Student: The target is the ferredoxin-type protein NapF from Gammaproteobacteria: MQKRDNNNTRRQFFRSLGGQGPIRRPPWTGDDFTERCVRCSACIDACPEQVLFHGGGGYPEIRFEHEGCSLCRACVDACEEPVFDTRRTAFPWRARIEAHCLALADIHCQSCQDACEWRAIVFSPQLGRPPRPRLNLDACTGCGACQTQCPNNAITMTSEETAHAE

The starting nanobody is: EVQLVESGGGLVQPGGSLTLSCAASGSISSNYYMAWYRQAPGKKRELVAGIISSGRTRYADSVKGRFTISRDNAKNSVYLQMNSLRAEDTAVYYCAVFEVGPYPSDHWGQGTLVTVSS

Modelled complex:
């Protein structure tokens, strides 16, 4: 167990250096995902948003390329193994709005507010300027929908630890 | 506390129709997923249909084209219109509300029996 934990940490570190973020797993999963998952692909096949993919070692990964996660539980319902725990938060990451956001450069844009089903992103009126986004991290689920709809690729998903420290 | 009140279950002949209703009362967040599940004797509970606050829907393959989920946001209510009912649709139908976000909370109704029989 100790060796596996150390090896997983090294894999995440090397992937970060290579320009890839940490390994992202389906919603409601924990650090023991690869110990519990039998790689049957049921969750991938069941996902109506098609955000789950075959990853390294055949283990499912999540990516927000065209759609976000709707938090519908199709993956949970399809899995016959003790992989998912819906009592925990769905994702360990949250949205972050980067400095190159169009609205922060005084260009009208509300795409992320429109995409957010959880009302975690709201735009505040500004006198004589376009509205600016405000992110409520306590309301954010990390579902990725806002990232897919950002026309300037200014939204990233960052760890909950890093997001709260900002 | 959220309370779910289901209604509309009963006995119906094959090919018939039935509408299930579920009203949610109490304090719920604006971010939730409403669903109907069903459980037949000796089987696991399965998803029938779901709807999120924006109105996007999802259906089990076995009910697509026959069942329609809808919601009334003003009444915090969800409905399941069941058409072309078959004997295999016989089950206890449960309403569920899943409050999502950083503080998830699951709420289930008591269930309403639907029997499809001659």
């Amino acid at each position: 167990m100790q060796k596996r934990d150390n090896n997983n940490t090294r894999r995440q570190f090397f992937r970060s250096l290579g320009g890839q973020g940490p390994i992202r797993r389906p919603p409601w999963t924990g650090d023991d995902f690869t110990e519990r998952c039998v790689r049957c692909s049921a969750c991938i096949d069941a996902c109506p948003e098609q955000v789950l993919f075959h990853g390294g070692g055949g283990y499912p990964e999540i990516r927000f390329e065209h759609e976000g996660c709707s938090l519908c539980r199709a993956c949970v319902d399809a899995c016959e193994e003790p992989v998912f725990d819906t009592r925990r938060t769905a994702f360990p990451w949250r949205a972050r709005i980067e400095a190159h956001c169009l609205a922060l450069a005084d260009i009208h844009c509300q795409s992320c507010q429109d995409a957010c089903e959880w009302r975690a992103i709201v735009f505040s009126p500004q006198l004589g300027r376009p509205p600016r986004p405000r992110l409520n991290l306590d309301a954010c689920t990390g579902c990725g929908a806002c990232q897919t709809q950002c026309p300037n690729n200014a939204i990233t998903m960052t760890s909950e630890e890093t997001a709260h420290a900002e | 506390e959220v309370q779910l009140v289901e209604s509309g279950g009963g006995l119906v002949q094959p090919g018939g129709s039935l509408t299930l209703s579920c009203a949610a009362s109490g304090s719920i967040s604006s971010n939730y997923y409403m669903a109907w599940y069903r459980q037949a004797p000796g089987k696991k509970r399965e998803l029938v249909a779901g709807i999120i606050s924006s109105g996007r829907t999802r259906y089990a393959d076995s009910v697509k084209g026959r069942f329609t989920i809808s919601r009334d946001n003003a009444k915090n209510s969800v409905y399941l219109q069941m058409n072309s009912l078959r004997a295999e649709d016989t089950a206890v139908y449960y309403c569920a509300v899943f409050e999502v976000g950083p503080y998830p909370s699951d709420h289930w109704g008591q269930g309403t029996l639907v029997t499809v029989s001659s």

All structures and binding outcomes here come from prediction, not measurement.

Numbering each chain sequentially, what happens with binder swaps I to K at position 52 and P to N at 104?

Tutor: Computed binding goes down. I52 in CDR2 grazes target S70 and E117, while P104 in CDR3 brushes target T86, R87 and R88. The candidate cannot be placed reliably, so contacts don't reveal which swap hurts.

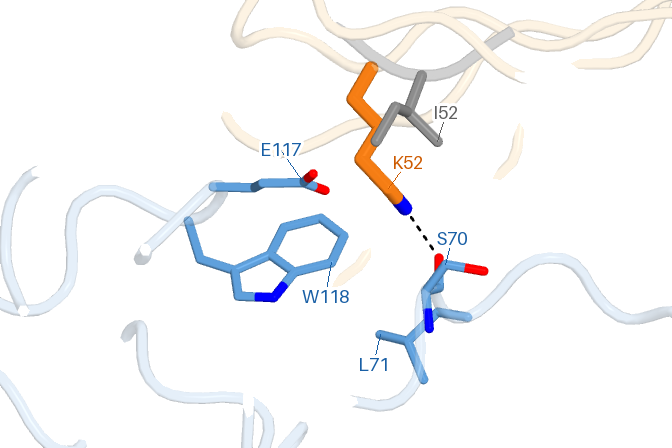
I to K at position 52 near target S70, L71, E117 and W118, with the old side chain gray, the new orange and target residues blue. Throughout, dashed lines are the polar contacts of just the one model drawn; only those that persist from model to model count as bonds in the text.

Student: What about Y to I at position 33, in CDR1?

Tutor: Predicted affinity rises, making this the best design so far. Y33 hydrogen-bonds to the backbone of target C72, whereas isoleucine rests against target L71 and W118. Binder I52 also gains contact with W118, suggesting a better hydrophobic fit.

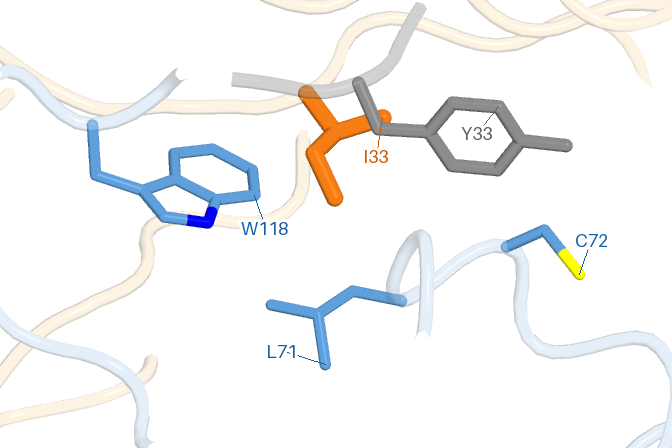
Y to I at position 33, with target L71, C72 and W118.

Student: Keeping I33, what does F to D at position 98 do?

Tutor: Computed binding drops sharply. This CDR3 ring lies against target R73, and with aspartate no dependable complex emerges. Although aspartate could pair with arginine, a broad aromatic face probably suits R73 better here.

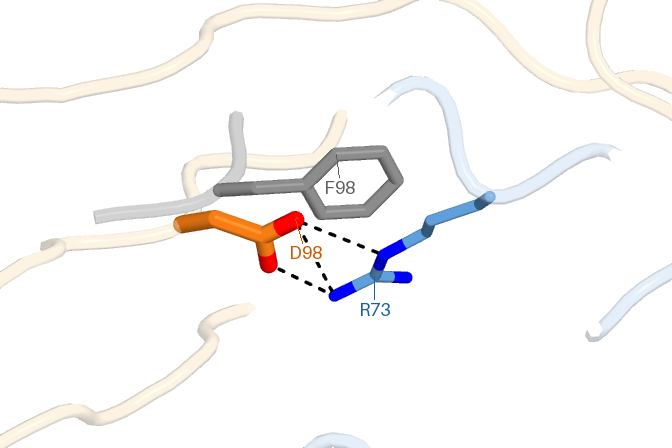
F to D at position 98, beside target R73.

Student: And R to G at position 56, in CDR2?

Tutor: Predicted affinity holds about steady, so R56 stays. Glycine gives up salt bridges to target E49 and E117, but binder S54 gains a hydrogen bond to the E117 backbone, which may compensate.

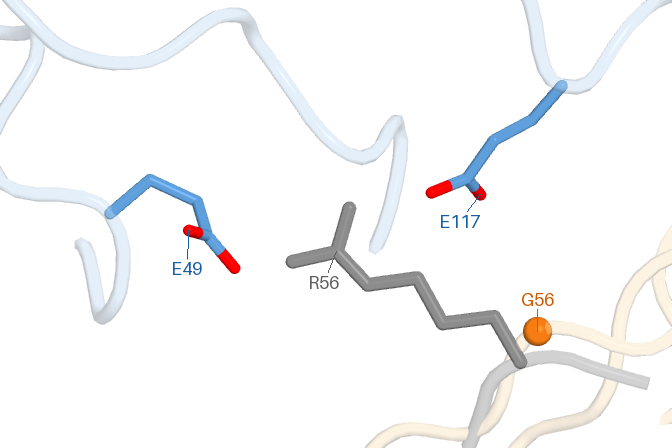
R to G at position 56, with target E49 and E117.

Student: How about R to E at position 56 with P to Y at 104?

Tutor: Predicted affinity falls steeply, and the candidate's placement is uncertain. Glutamate may be repelled by target E49 and E117, the arginine's partners. But P104, which sits against target R88 and T89, changes too, so neither swap can be singled out.

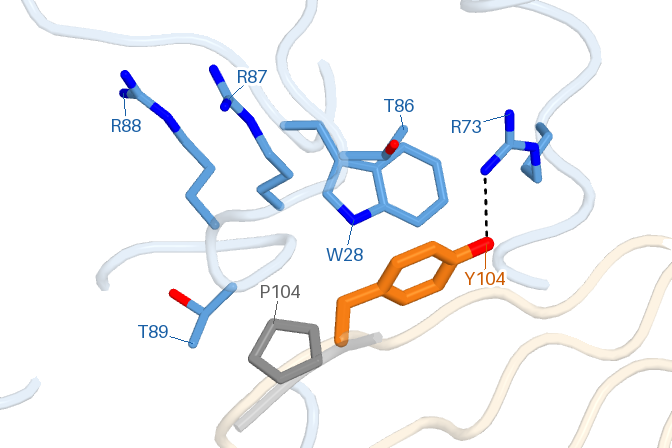
P to Y at position 104, with target R73, R88 and T89 among its neighbors.

Student: What follows from I to E at position 33?

Tutor: Computed binding goes far down, with no trustworthy bound arrangement. Isoleucine touches target L71 and W118, and burying a charge against those hydrophobic side chains is probably costly.

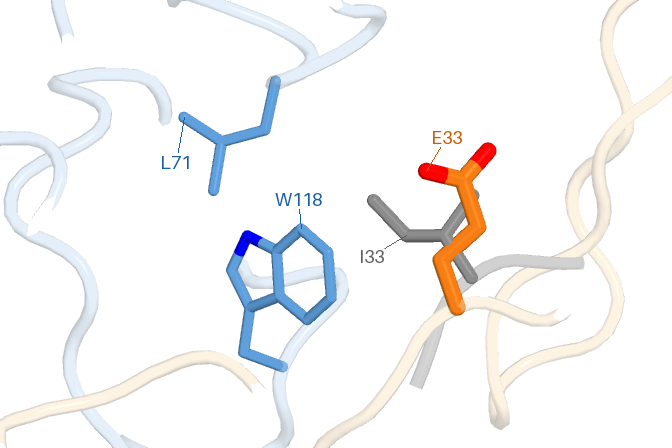
I to E at position 33, with target L71 and W118.

Student: Suppose CDR2 takes S to R at position 54 and R to G at 58?

Tutor: Predicted affinity falls. S54 only skims target E117 and R119. Arginine presses against both and hydrogen-bonds to the target's C116 backbone, but brings positive charge near R119. Meanwhile, glycine loses R58's salt bridge to target E49 and its contacts with P48 and C72. Either swap could be responsible.

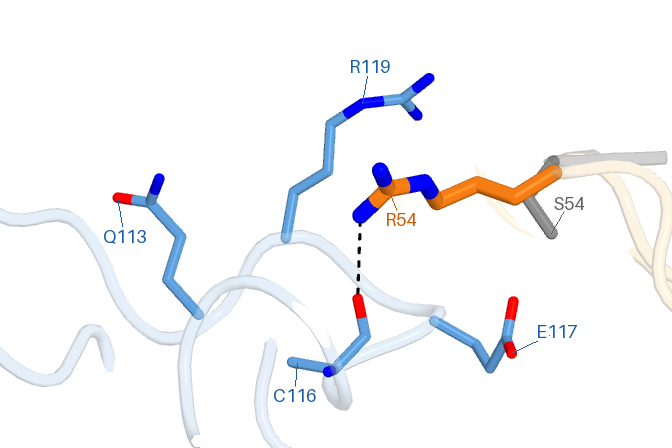
S to R at position 54, with target Q113, C116, E117 and R119.

Student: Does I to V at position 52 matter?

Tutor: Computed binding is essentially unchanged, and I52 remains. The shorter valine loses contact with target E117 but still reaches W118, which may be the more useful partner.

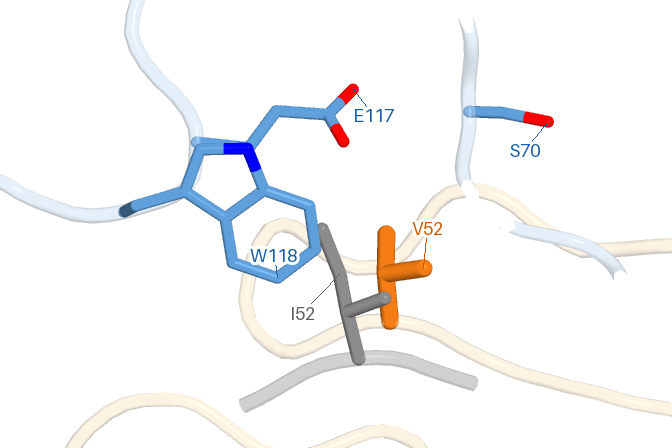
I to V at position 52, with target S70, E117 and W118.

Student: What about S to R at position 30 with P to R at 102?

Tutor: Computed binding goes up, and this candidate becomes the best design so far. In CDR3, P102 scarcely meets target T89 and D138. R102 forms a salt bridge and a backbone-to-backbone hydrogen bond with D138, and leans on target H164. In CDR1, S30 has no consistent partner, and R30 sits near the like-charged target R119. The contacts suggest R102 helps, but the swaps arrive together, so that remains an inference.

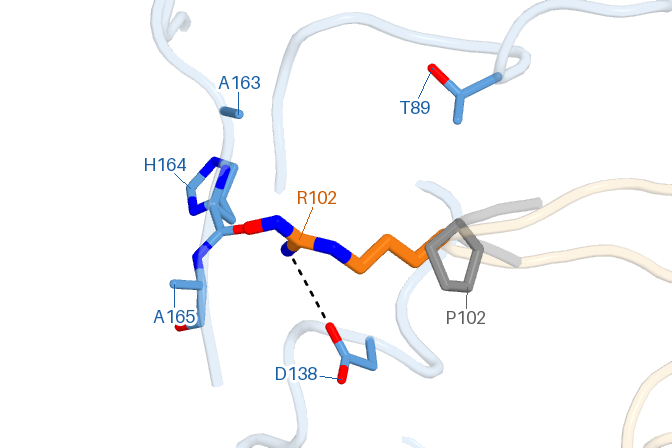
P to R at position 102, with target T89, D138 and H164.

Student: Carrying both arginines forward, how does N to Y at position 31 fare?

Tutor: Predicted affinity goes down. N31 in CDR1 nestles against target W118 and hydrogen-bonds to its backbone. The bulkier tyrosine meets target A139 instead, apparently a poor exchange.

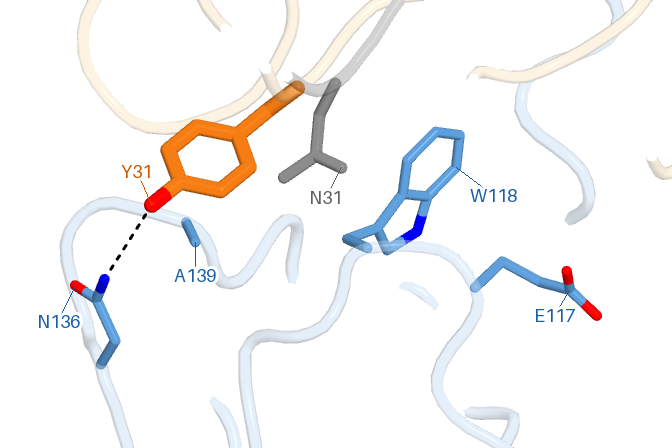
N to Y at position 31, with target E117, W118, N136 and A139.

Student: And F to E at position 98?

Tutor: There is a large fall in computed binding, and no reliable placement. Glutamate reaches farther than aspartate yet also fails to replace the ring, supporting the idea that aromatic contact with target R73 matters.

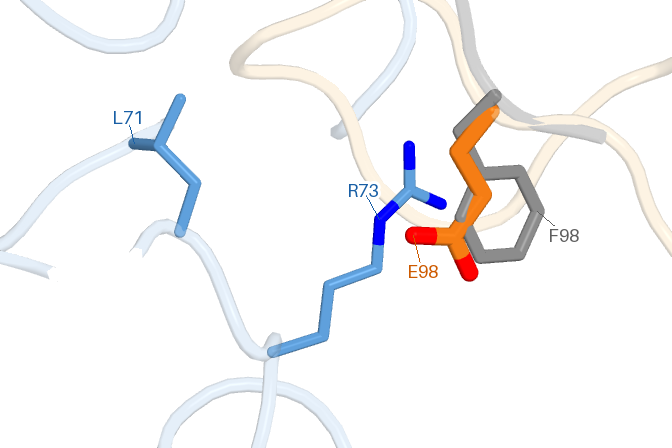
F to E at position 98, laid onto the earlier design's pose beside target L71 and R73.

Student: What happens with V to E at position 100 and P to Y at 104?

Tutor: Predicted affinity plunges. In CDR3, V100 fits against target L71, W118 and T141, and P104 against target T89. The candidate's own contacts are uncertain. A charge on that largely hydrophobic patch is a plausible cause, but Y104 also appears in an earlier steep fall and may contribute.

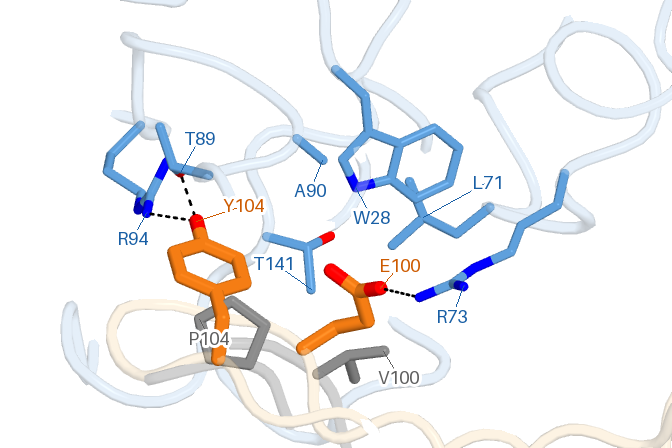
V to E at position 100 and P to Y at 104, with target L71, R73, T89 and T141.

Student: How about N to D at position 31 with R to S at 56?

Tutor: Computed binding falls a long way. D31 still touches target W118 but loses the hydrogen bond to its backbone, perhaps because aspartate lacks asparagine's donor group. S56 loses the salt bridge to target E49. Since glycine is tolerated at 56 in an earlier design, D31 is the likelier cause, though it isn't isolated.

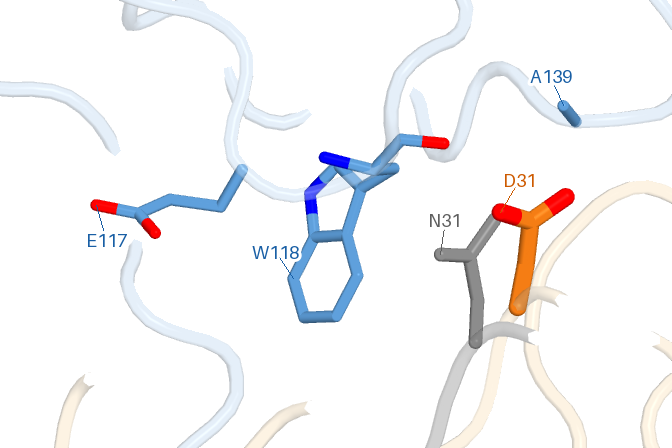
N to D at position 31, with target E117, W118 and A139.

Student: What does R to K at position 30 do?

Tutor: Predicted affinity stays about level, so R30 is kept. Arginine lies near target R119, while lysine makes no lasting contact, suggesting that this position contributes little directly.

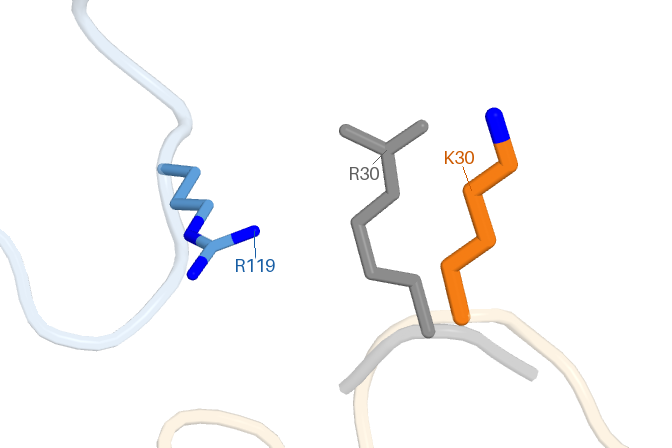
R to K at position 30, with target R119.

Student: And R to E at position 102 with D to S at 106?

Tutor: Computed binding goes down heavily, leaving no convincing complex. R102 pairs with target D138, which glutamate would probably repel. D106, also in CDR3, forms a salt bridge with target R73 and a hydrogen bond with T86, and serine lacks its charge. The two effects can't be separated.

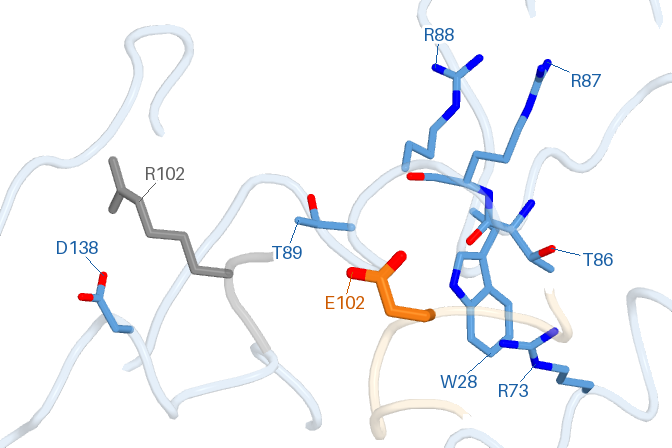
R to E at position 102, laid onto the earlier design's pose with target R73, T86, T89 and D138.

Student: Which design is best overall?

Tutor: The one combining S to R at position 30, Y to I at 33 and P to R at 102: EVQLVESGGGLVQPGGSLTLSCAASGSISRNYIMAWYRQAPGKKRELVAGIISSGRTRYADSVKGRFTISRDNAKNSVYLQMNSLRAEDTAVYYCAVFEVGRYPSDHWGQGTLVTVSS

Its predicted affinity is far above the starting design's, and its modelled interface is moderately confident.

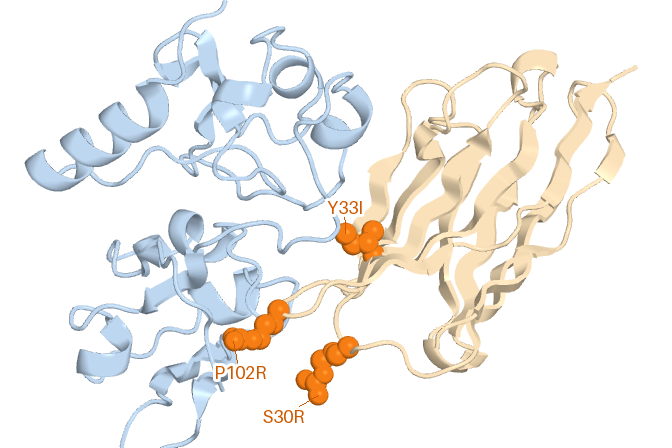
The final complex, with the target pale blue, the binder pale orange and side chains that differ from the start as orange spheres.

Student: So what does this target want from a binder?

Tutor: The predictions favor hydrophobic side chains around target L71 and W118: isoleucine at binder position 33, isoleucine or valine at 52, and valine at 100. They also favor asparagine at 31, bonding to the W118 backbone, and phenylalanine at 98 against target R73.

Around that core, the favored design pairs opposite charges: binder R102 with target D138, binder D106 with target R73, and binder R58 with target E49, though the evidence for each comes from combined swaps. Position 56 tolerates glycine, and 30 accepts lysine.

The predictions argue most clearly against acidic residues at 33 and 98, and also against tyrosine at 31. Acids at 31, 56, 100 and 102, lysine at 52, arginine at 54 and replacing P104 look risky too, but each appears only alongside another swap.